The target is a 4Fe-4S Wbl-type domain-containing protein from Rhodococcus.

Target sequence: MNTRPWCYDNIEDYDLDRSTLPKVLVARNACLNCPRLIQCRLDAAALRDKGTPPQSQVLGAVAYGHDGKPRDGAALVNYFNSRKPEKSAPPYVSKIC

Starting nanobody binder, numbered sequentially along the chain: EVQLLESGGGEVQPGGSLRLSCAASGFTFSKANMSWYRQAPGKQREWVSTIHYFGYTDYAESVKGRFTISRDNAKNTLYLQMSSLRAEDTAVYYCATVDYSDLFLVLNIKEYWGQGTLVTVKP

A model of the two together, with the target as the first chain:
């Protein structure tokens, strides 16, 4: 089994603006099994403490909306159901890499 | 309540060996991924190694080939065998885990840390 962080080769799946709910859930599950999970969660906490939470990305097994608010369960499903159809937007570079 | 208690730290000469232990309680150890981190004075905490609950291991590049992580699920104990120790390995070593008891509500999972054990590699 590959222990390399899954985001290294699959970063686009971590982007809540451009990915799909199934792919975001796979990315989140990959974080839960990642050897770097704790470090990524510490990084996310530092961002939150500075008032600049992660936005539109999965970081440390948490999905953050465009507003920097964490979403889980039904709230995550509703986030994807209510977002506008994707338009041409600049590629989003994940901050976990 | 999750409790992690490291032991086995001490002073050692360069090139020497130490074995760290982390006694765990308050969670299902056999289903948890376990990690070692270290922190040298004035530096950020640094990932050292992780062992998956299925037994797969990963290491920071700086320790590959010198450190071996292992676990004994019957004793709820995590180990770090350190060999070929260098001055730069001097740090407080922490074992850590994430509580997976509420995987359906990922926002409720938390990181847990031991108190740390000091490893000093003498010049």
């Amino acid at each position: 089994m590959n222990t390399r962080p899954w985001c290294y080769d699959n970063i686009e799946d971590y982007d809540l603006d451009r990915s799909t709910l199934p792919k975001v859930l796979v990315a989140r599950n990959a974080c839960l099994n990642c050897p770097r999970l704790i470090q990524c969660r510490l990084d996310a906490a530092a961002l939150r403490d500075k008032g600049t939470p992660p936005q539109s990305q999965v970081l440390g097994a948490v999905a953050y909306g465009h507003d920097g608010k964490p979403r889980d369960g039904a709230a995550l499903v509703n986030y994807f159901n209510s977002r506008k159809p994707e338009k041409s937007a600049p590629p989003y570079v994940s901050k976990i890499c | 309540e999750v409790q992690l208690l490291e032991s086995g730290g001490g002073e050692v000469q360069p090139g020497g060996s130490l074995r760290l232990s982390c006694a765990a309680s308050g969670f299902t150890f056999s289903k948890a991924n376990m990690s070692w981190y270290r922190q040298a004075p004035g530096k950020q905490r640094e990932w050292v190694s992780t062992i998956h609950y299925f037994g797969y291991t990963d290491y920071a590049e700086s320790v590959k080939g010198r450190f071996t992580i292992s676990r004994d699920n019957a004793k709820n104990t995590l180990y770090l065998q350190m060999s070929s120790l260098r001055a730069e390995d001097t740090a407080v070593y922490y074992c850590a885990t994430v509580d997976y008891s509420d995987l359906f509500l990922v926002l409720n999972i938390k990181e847990y840390w031991g108190q740390g054990t000091l490893v000093t590699v003498k010049p």

All structures and mutation effects described here are computed predictions rather than measurements.

The first mutant has valine in place of Thr50, a binder residue in CDR2 that rests against the target's Pro35 and hydrogen-bonds to its backbone. What the mutation produces is weaker predicted binding, so the starting design remains the running best. The mutant cannot be placed reliably on the target. Valine has nearly the shape of threonine but no hydroxyl, which suggests that the hydrogen bond matters.

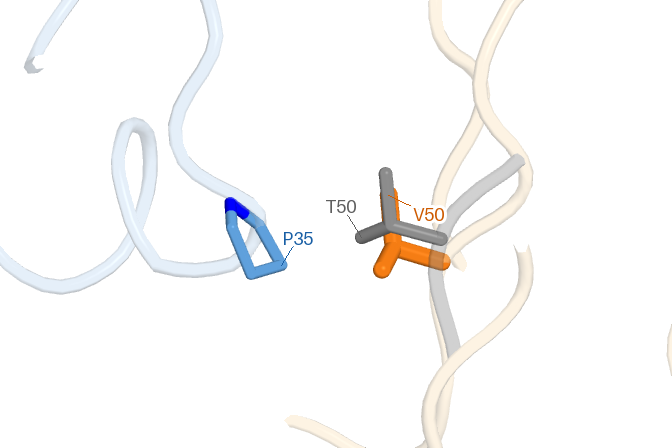
Valine in place of Thr50 beside Pro35, with the old side chain gray, the new one orange and the target's residue blue. These views use one predicted model apiece and draw its polar contacts as dashes; only those that persist from model to model count as bonds in the text.

The next mutant combines tryptophan in place of Ser35, in CDR1, with methionine in place of Tyr56, in CDR2. The serine only grazes the target's Pro35, and the tyrosine lies against its Met1. Predicted affinity improves, and the double mutant becomes the running best. Trp35 hydrogen-bonds to the backbone of the target's Pro35 and packs against its Leu37 and Ile38. Met56 keeps the Met1 contact, and the binder's Tyr100 now also reaches Leu37. The contacts point toward the tryptophan, but this pair alone cannot assign the credit.

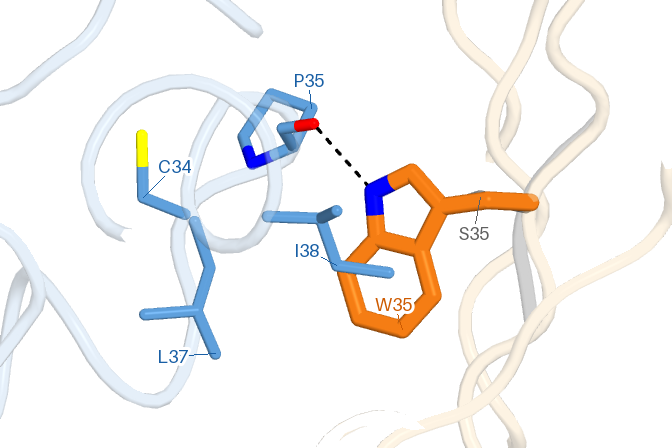
Tryptophan in place of Ser35, with the target's Cys34, Pro35, Leu37 and Ile38.

Serine in place of Trp35 takes the indole away from the target's Pro35, Leu37 and Ile38 while retaining Met56. The reversion is computed to be unfavorable, and Trp35 stays. Serine again scarcely reaches Pro35, and the binder's Asp58 stops packing against the target's Thr3. This isolates a contribution from tryptophan, probably because it offers both a broad nonpolar face and a hydrogen-bond donor.

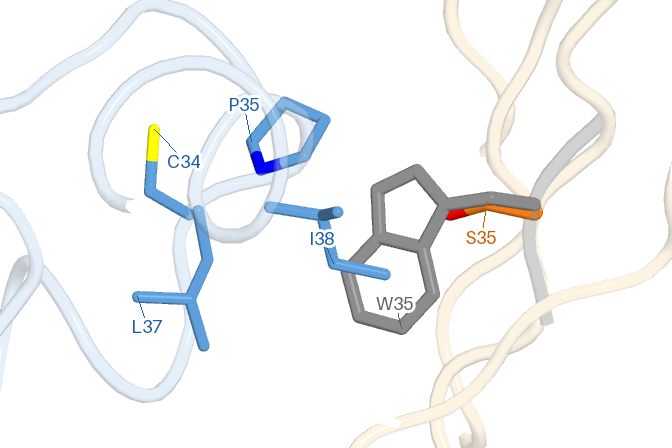
Serine in place of Trp35, with the target's Cys34, Pro35, Leu37 and Ile38.

Glutamine in place of Thr57 changes a CDR2 residue that just brushes the target's Thr3. The mutation is predicted to be binding-neutral and is not carried forward. Glutamine finds no lasting contact, so this side chain seems to contribute little.

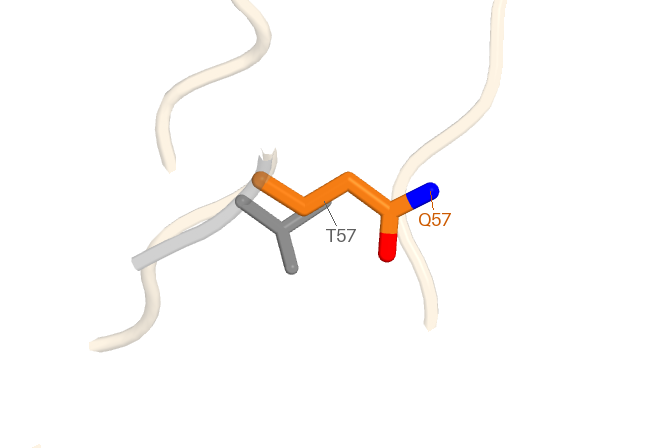
Glutamine in place of Thr57, with no target residue close enough to draw.

Tyrosine in place of Glu111 alters a CDR3 residue that lies against the target's Ile38 and Arg41 and forms a salt bridge with the arginine. With this mutation, the binder is expected to bind far less tightly, and Glu111 is retained. No dependable bound arrangement emerges. Loss of the charge pair is a likely cause, perhaps compounded by the bulk of the ring.

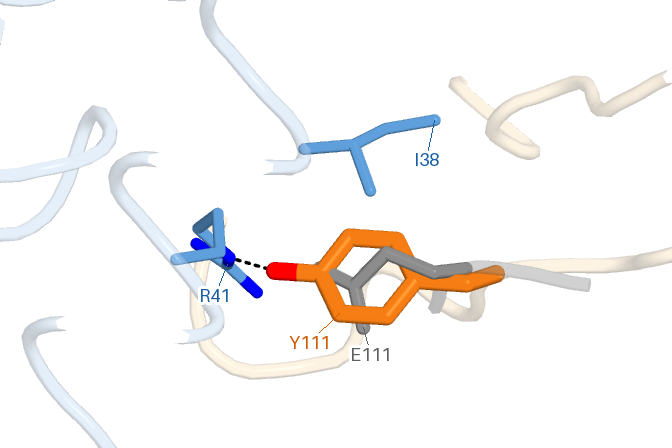
Tyrosine in place of Glu111, with the target's Ile38 and Arg41.

Asparagine in place of Glu111 puts a short, neutral amide where the glutamate meets the target's Ile38 and Arg41. The takeaway is that predicted binding deteriorates, and the running best stands. The mutant's contacts are again uncertain. Since both a small and a large neutral residue fall short, the position appears to need a negative charge within reach of the arginine.

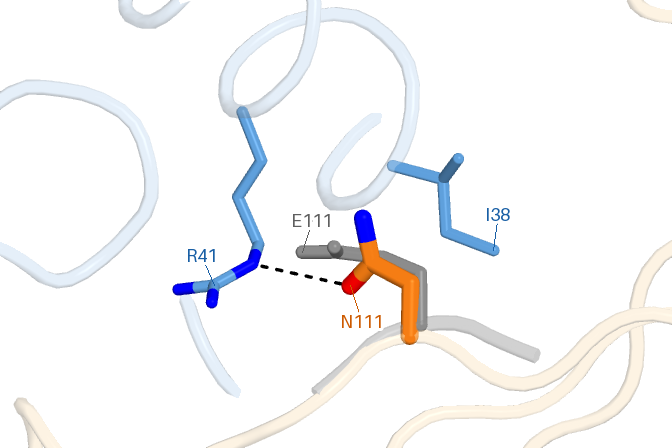
Asparagine in place of Glu111, with the target's Ile38 and Arg41.

Another mutant pairs leucine in place of Trp35 with threonine in place of Asp58. The tryptophan engages the target's Pro35, Leu37 and Ile38, while the CDR2 aspartate hydrogen-bonds to its Thr3 and touches both Thr3 and Pro35. What the pair produces is much weaker modelled binding, and neither mutation is kept. There is no trustworthy pose to inspect. Leucine cannot donate the indole's hydrogen bond and threonine lacks the aspartate's charge, so either or both may be responsible.

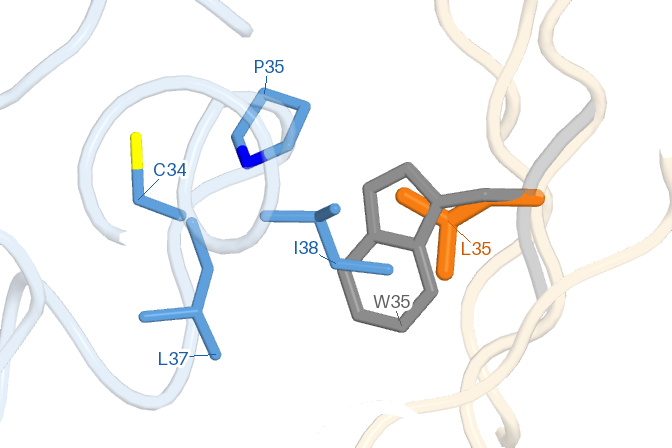
Leucine in place of Trp35, laid onto the earlier design's pose, with the target's Cys34, Pro35, Leu37 and Ile38.

Valine in place of Trp35, on its own, sets a small branched side chain where the indole meets the target's Pro35, Leu37 and Ile38. Computed affinity declines steeply from the running best, which keeps its tryptophan. The complex cannot be modelled with confidence, but valine presumably supplies neither the reach nor the hydrogen bond. Serine is smaller still and costs less, so size alone is unlikely to be the explanation.

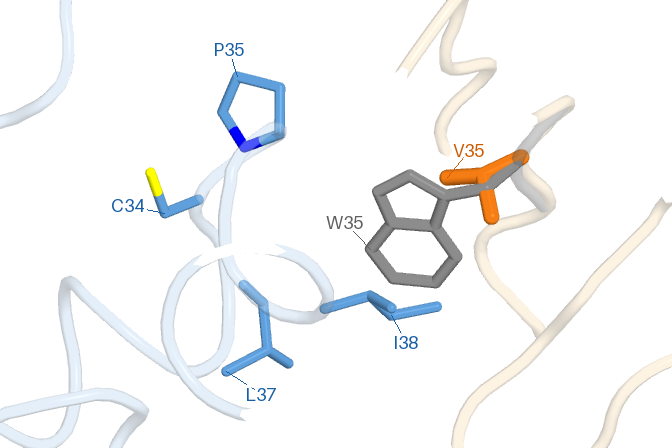
Valine in place of Trp35, laid onto the earlier design's pose, with the target's Cys34, Pro35, Leu37 and Ile38.

Valine in place of Thr97 removes a hydroxyl from a CDR3 residue in marginal contact with the target's Ile38. The mutation has essentially no predicted effect and is set aside. Valine makes no persistent contact, and the binder's Tyr100 loses its hydrogen bond to the target's Leu32 backbone and its contact with Leu37. Those interactions appear dispensable.

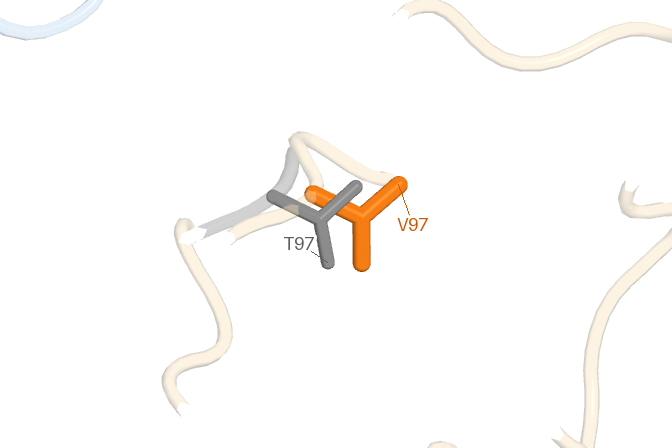
Valine in place of Thr97, with no target residue near enough to show.

Phenylalanine in place of Trp35 comes together with isoleucine in place of Met56. The tryptophan covers the target's Pro35, Leu37 and Ile38, and the methionine touches its Met1. The combination is a predicted loss for binding and is dropped. Its placement on the target is unresolved. Phenylalanine is aromatic but lacks the indole NH, which fits a role for that donor, although the isoleucine may share the blame.

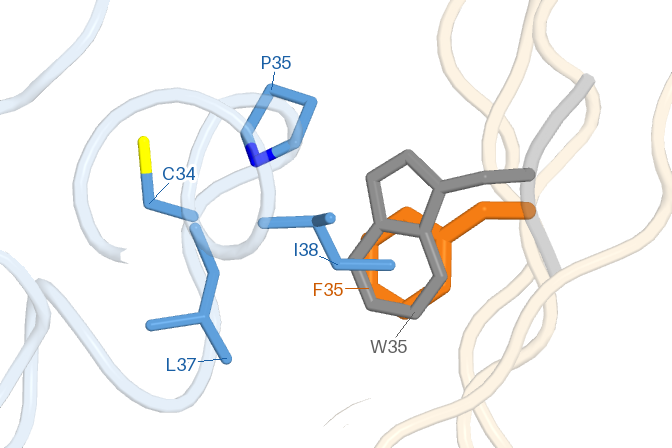
Phenylalanine in place of Trp35, with the target's Cys34, Pro35, Leu37 and Ile38.

Serine in place of Val106 changes a CDR3 residue that packs against the target's Arg28 and Ala61 and uses its own backbone to hydrogen-bond to Asp72. With serine, the binder is predicted to bind more tightly, and Ser106 joins Trp35 and Met56 in the running best. The serine itself only skims the target's Arg28, Asp72 and Gly73. Elsewhere, the binder's Leu105 gains a backbone-to-backbone hydrogen bond with Gly73, and its framework Tyr37 gains a hydrogen bond to the target's Gln39 and a contact with Leu42. The binder's Tyr100 and Leu107 give up some contacts. The benefit is probably indirect, with a smaller, polar residue letting the loop settle differently.

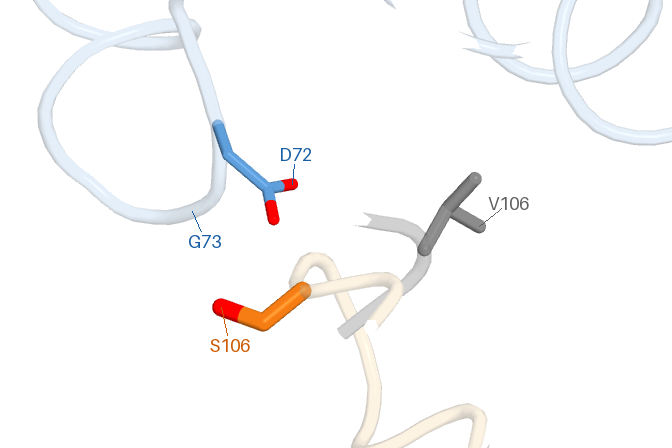
Serine in place of Val106, with the old binder laid onto the new pose, beside the target's Asp72 and Gly73.

Glutamine in place of Ile109 makes polar a CDR3 position nestled against the target's Leu32, Arg41 and Ala61. What this produces is weaker computed binding, so Ile109 stays. The glutamine's backbone hydrogen-bonds to Arg41, but the isoleucine's packing is gone and the binder shifts. Its Tyr100, Phe104 and Leu105 find new contacts, while the hydrogen bond to the target's Gly73 and the binder's Tyr37 contact with the target's Leu42 are among the losses. A compact nonpolar side chain may help hold the loop in position.

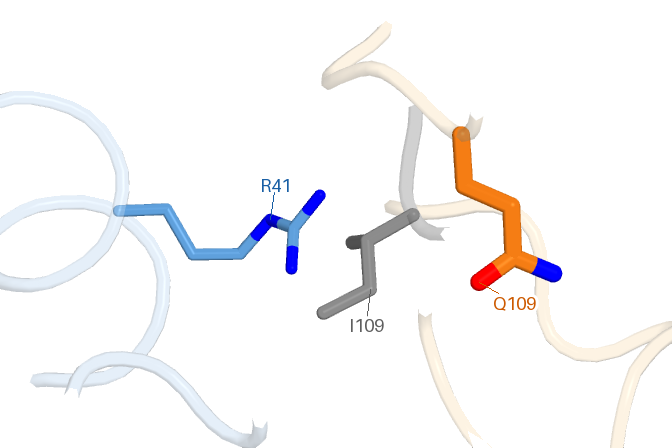
Glutamine in place of Ile109, with the old binder laid onto the new pose, beside the target's Arg41.

Phenylalanine in place of Leu103 enlarges a CDR3 residue that has no regular partner on the target. Predicted affinity shows no real departure from the running best, and leucine is retained. The ring finds no partner either, so its added surface apparently goes unused.

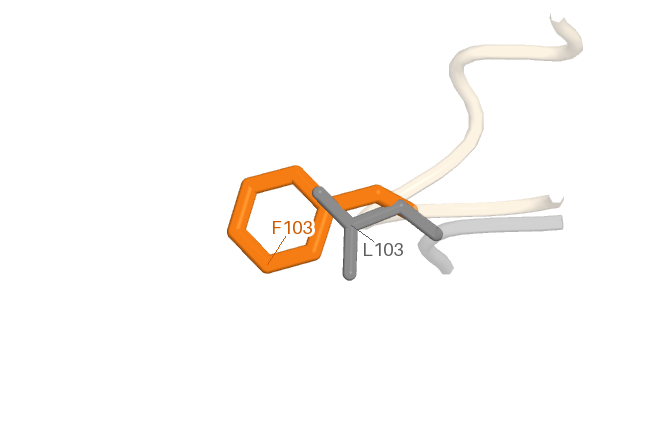
Phenylalanine in place of Leu103, with no target residue close enough to draw.

Phenylalanine in place of Tyr100 removes the hydroxyl from a CDR3 ring that leans on the target's Leu32. The modelled effect is negligible, and the mutation is not adopted. Phenylalanine leans on Leu32 too, suggesting that the ring is sufficient in this design.

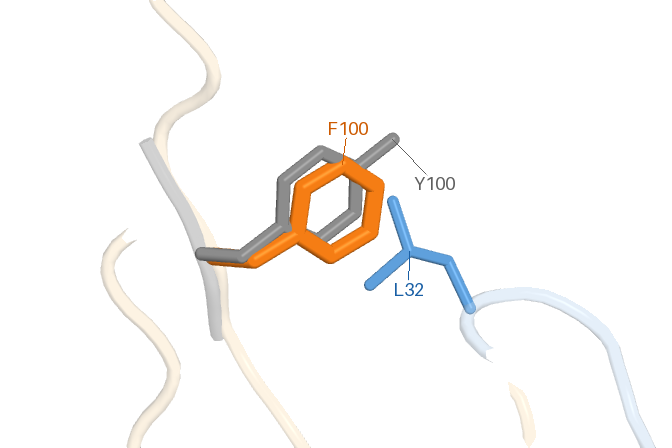
Phenylalanine in place of Tyr100, with the target's Leu32.

Tyrosine in place of Asp102 replaces a charged CDR3 residue that makes no sustained contact with the target. The mutation is a predicted gain for binding and enters the running best. Tyr102 hydrogen-bonds to the target's Asn29 and packs against its Leu32. Those residues lie about one helical turn apart, and a ring tipped with a hydroxyl seems well suited to serve both. This apparently outweighs the loss of the hydrogen bond to the target's Gly73 and of the binder's Ile109 contacts with the target's Leu32 and Ala61.

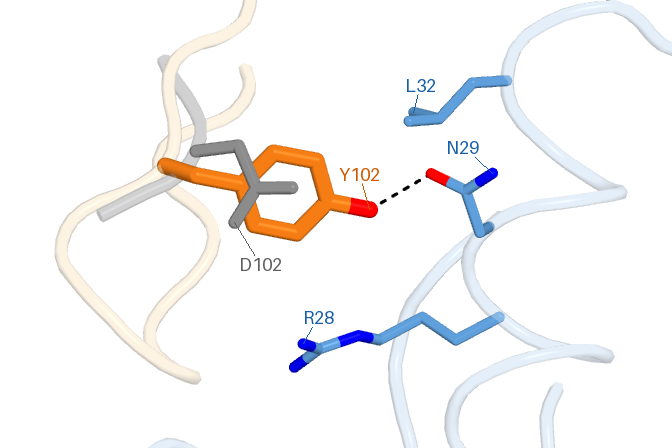
Tyrosine in place of Asp102, with the target's Arg28, Asn29 and Leu32.

Tyrosine in place of Met56 restores the original residue where methionine now lies along the target's Met1, Asn2 and Thr3. With this reversion, the binder is expected to bind about as tightly, and Met56 stays. Tyrosine touches only Thr3, and the binder's Asn33 loses a hydrogen bond to the target's Leu32 backbone. This tolerance supports Trp35 as the main source of the earlier double mutant's gain.

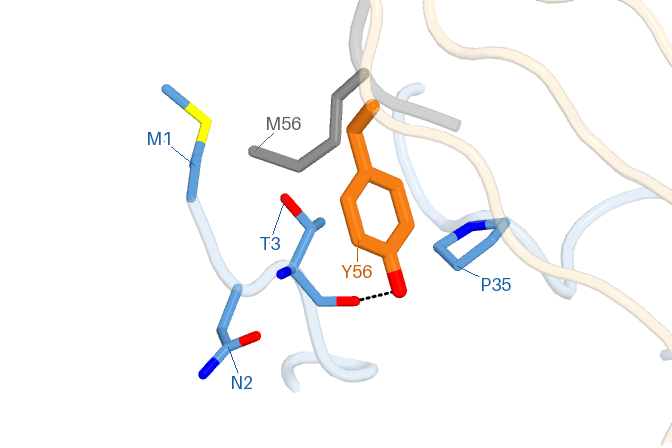
Tyrosine in place of Met56, with the target's Met1, Asn2, Thr3 and Pro35.

Tryptophan in place of Ile109 introduces a large ring where isoleucine now rests on the target's Arg41. The takeaway is that predicted binding deteriorates sharply, and the mutation is discarded. Tryptophan contacts the target's Leu37 as well as Arg41, but other interactions vanish. The binder's Asn33 and Tyr37 lose hydrogen bonds to the target's Leu32 backbone and Gln39, respectively, and the binder's His52 no longer packs against the target's Asn33. The extra bulk plausibly disturbs the fit of the wider interface.

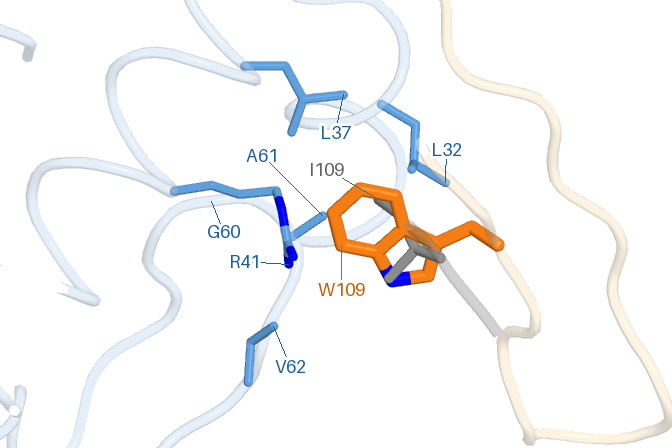
Tryptophan in place of Ile109, with the target's Leu32, Leu37, Arg41, Gly60, Ala61 and Val62.

Valine in place of Tyr53 shrinks a CDR2 residue that makes glancing contact with the target's Asn33. What it produces is weaker predicted binding, and Tyr53 is kept. Valine has no stable contact with the target, but so small a change in contacts does not explain the result.

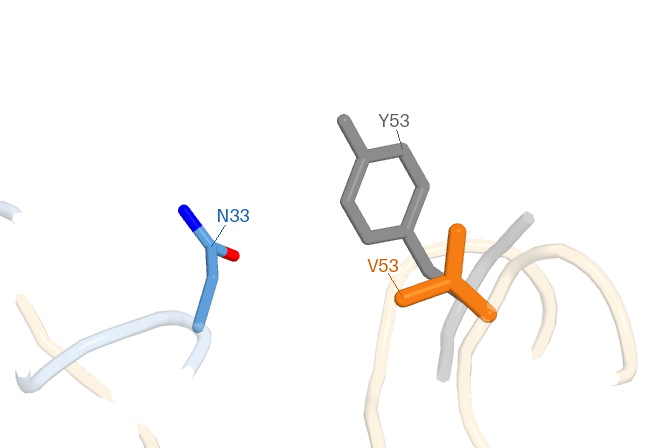
Valine in place of Tyr53, with the target's Asn33.

The best design overall carries tryptophan in place of Ser35, methionine in place of Tyr56, tyrosine in place of Asp102 and serine in place of Val106. It is predicted to bind far better than the starting design, and its interface is modelled with confidence.

Final sequence: EVQLLESGGGEVQPGGSLRLSCAASGFTFSKANMWWYRQAPGKQREWVSTIHYFGMTDYAESVKGRFTISRDNAKNTLYLQMSSLRAEDTAVYYCATVDYSYLFLSLNIKEYWGQGTLVTVKP

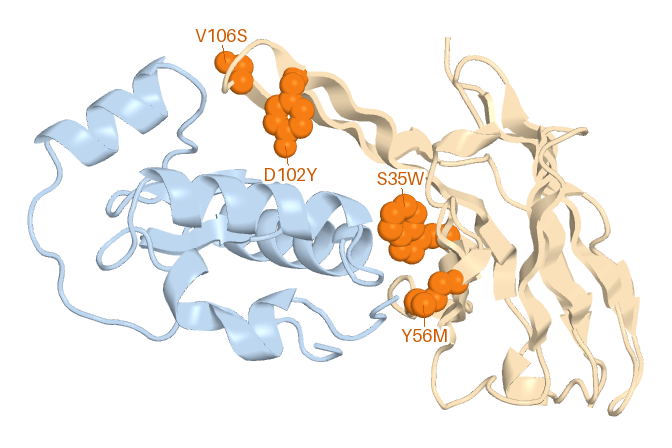
The whole final complex, with the target pale blue, the binder pale orange and the side chains that differ from the start as orange spheres.

The predictions favor a binder that covers the target's nonpolar Leu32, Pro35, Leu37 and Ile38 while satisfying the polar groups beside them. On the binder, this means tryptophan at 35 and a hydroxyl-bearing threonine at 50, both bonded to the target's Pro35 backbone, tyrosine at 102 for the target's Asn29 and Leu32, and glutamate at 111 for its Arg41. The binder's Tyr37, Val98 and Trp113 add packing around the target's Ile38, though they are not varied here. CDR3 fares best with a small, polar serine at 106 and a compact, nonpolar isoleucine at 109, and accepts either tyrosine or phenylalanine at 100. Binder positions 56, 57, 97 and 103 tolerate the alternatives tried.

The predictions disfavor removing the hydrogen-bond donors at binder positions 35 and 50, neutralizing 111, and placing a polar or very bulky residue at 109. They also favor keeping the binder's Tyr53, despite its faint contact with the target.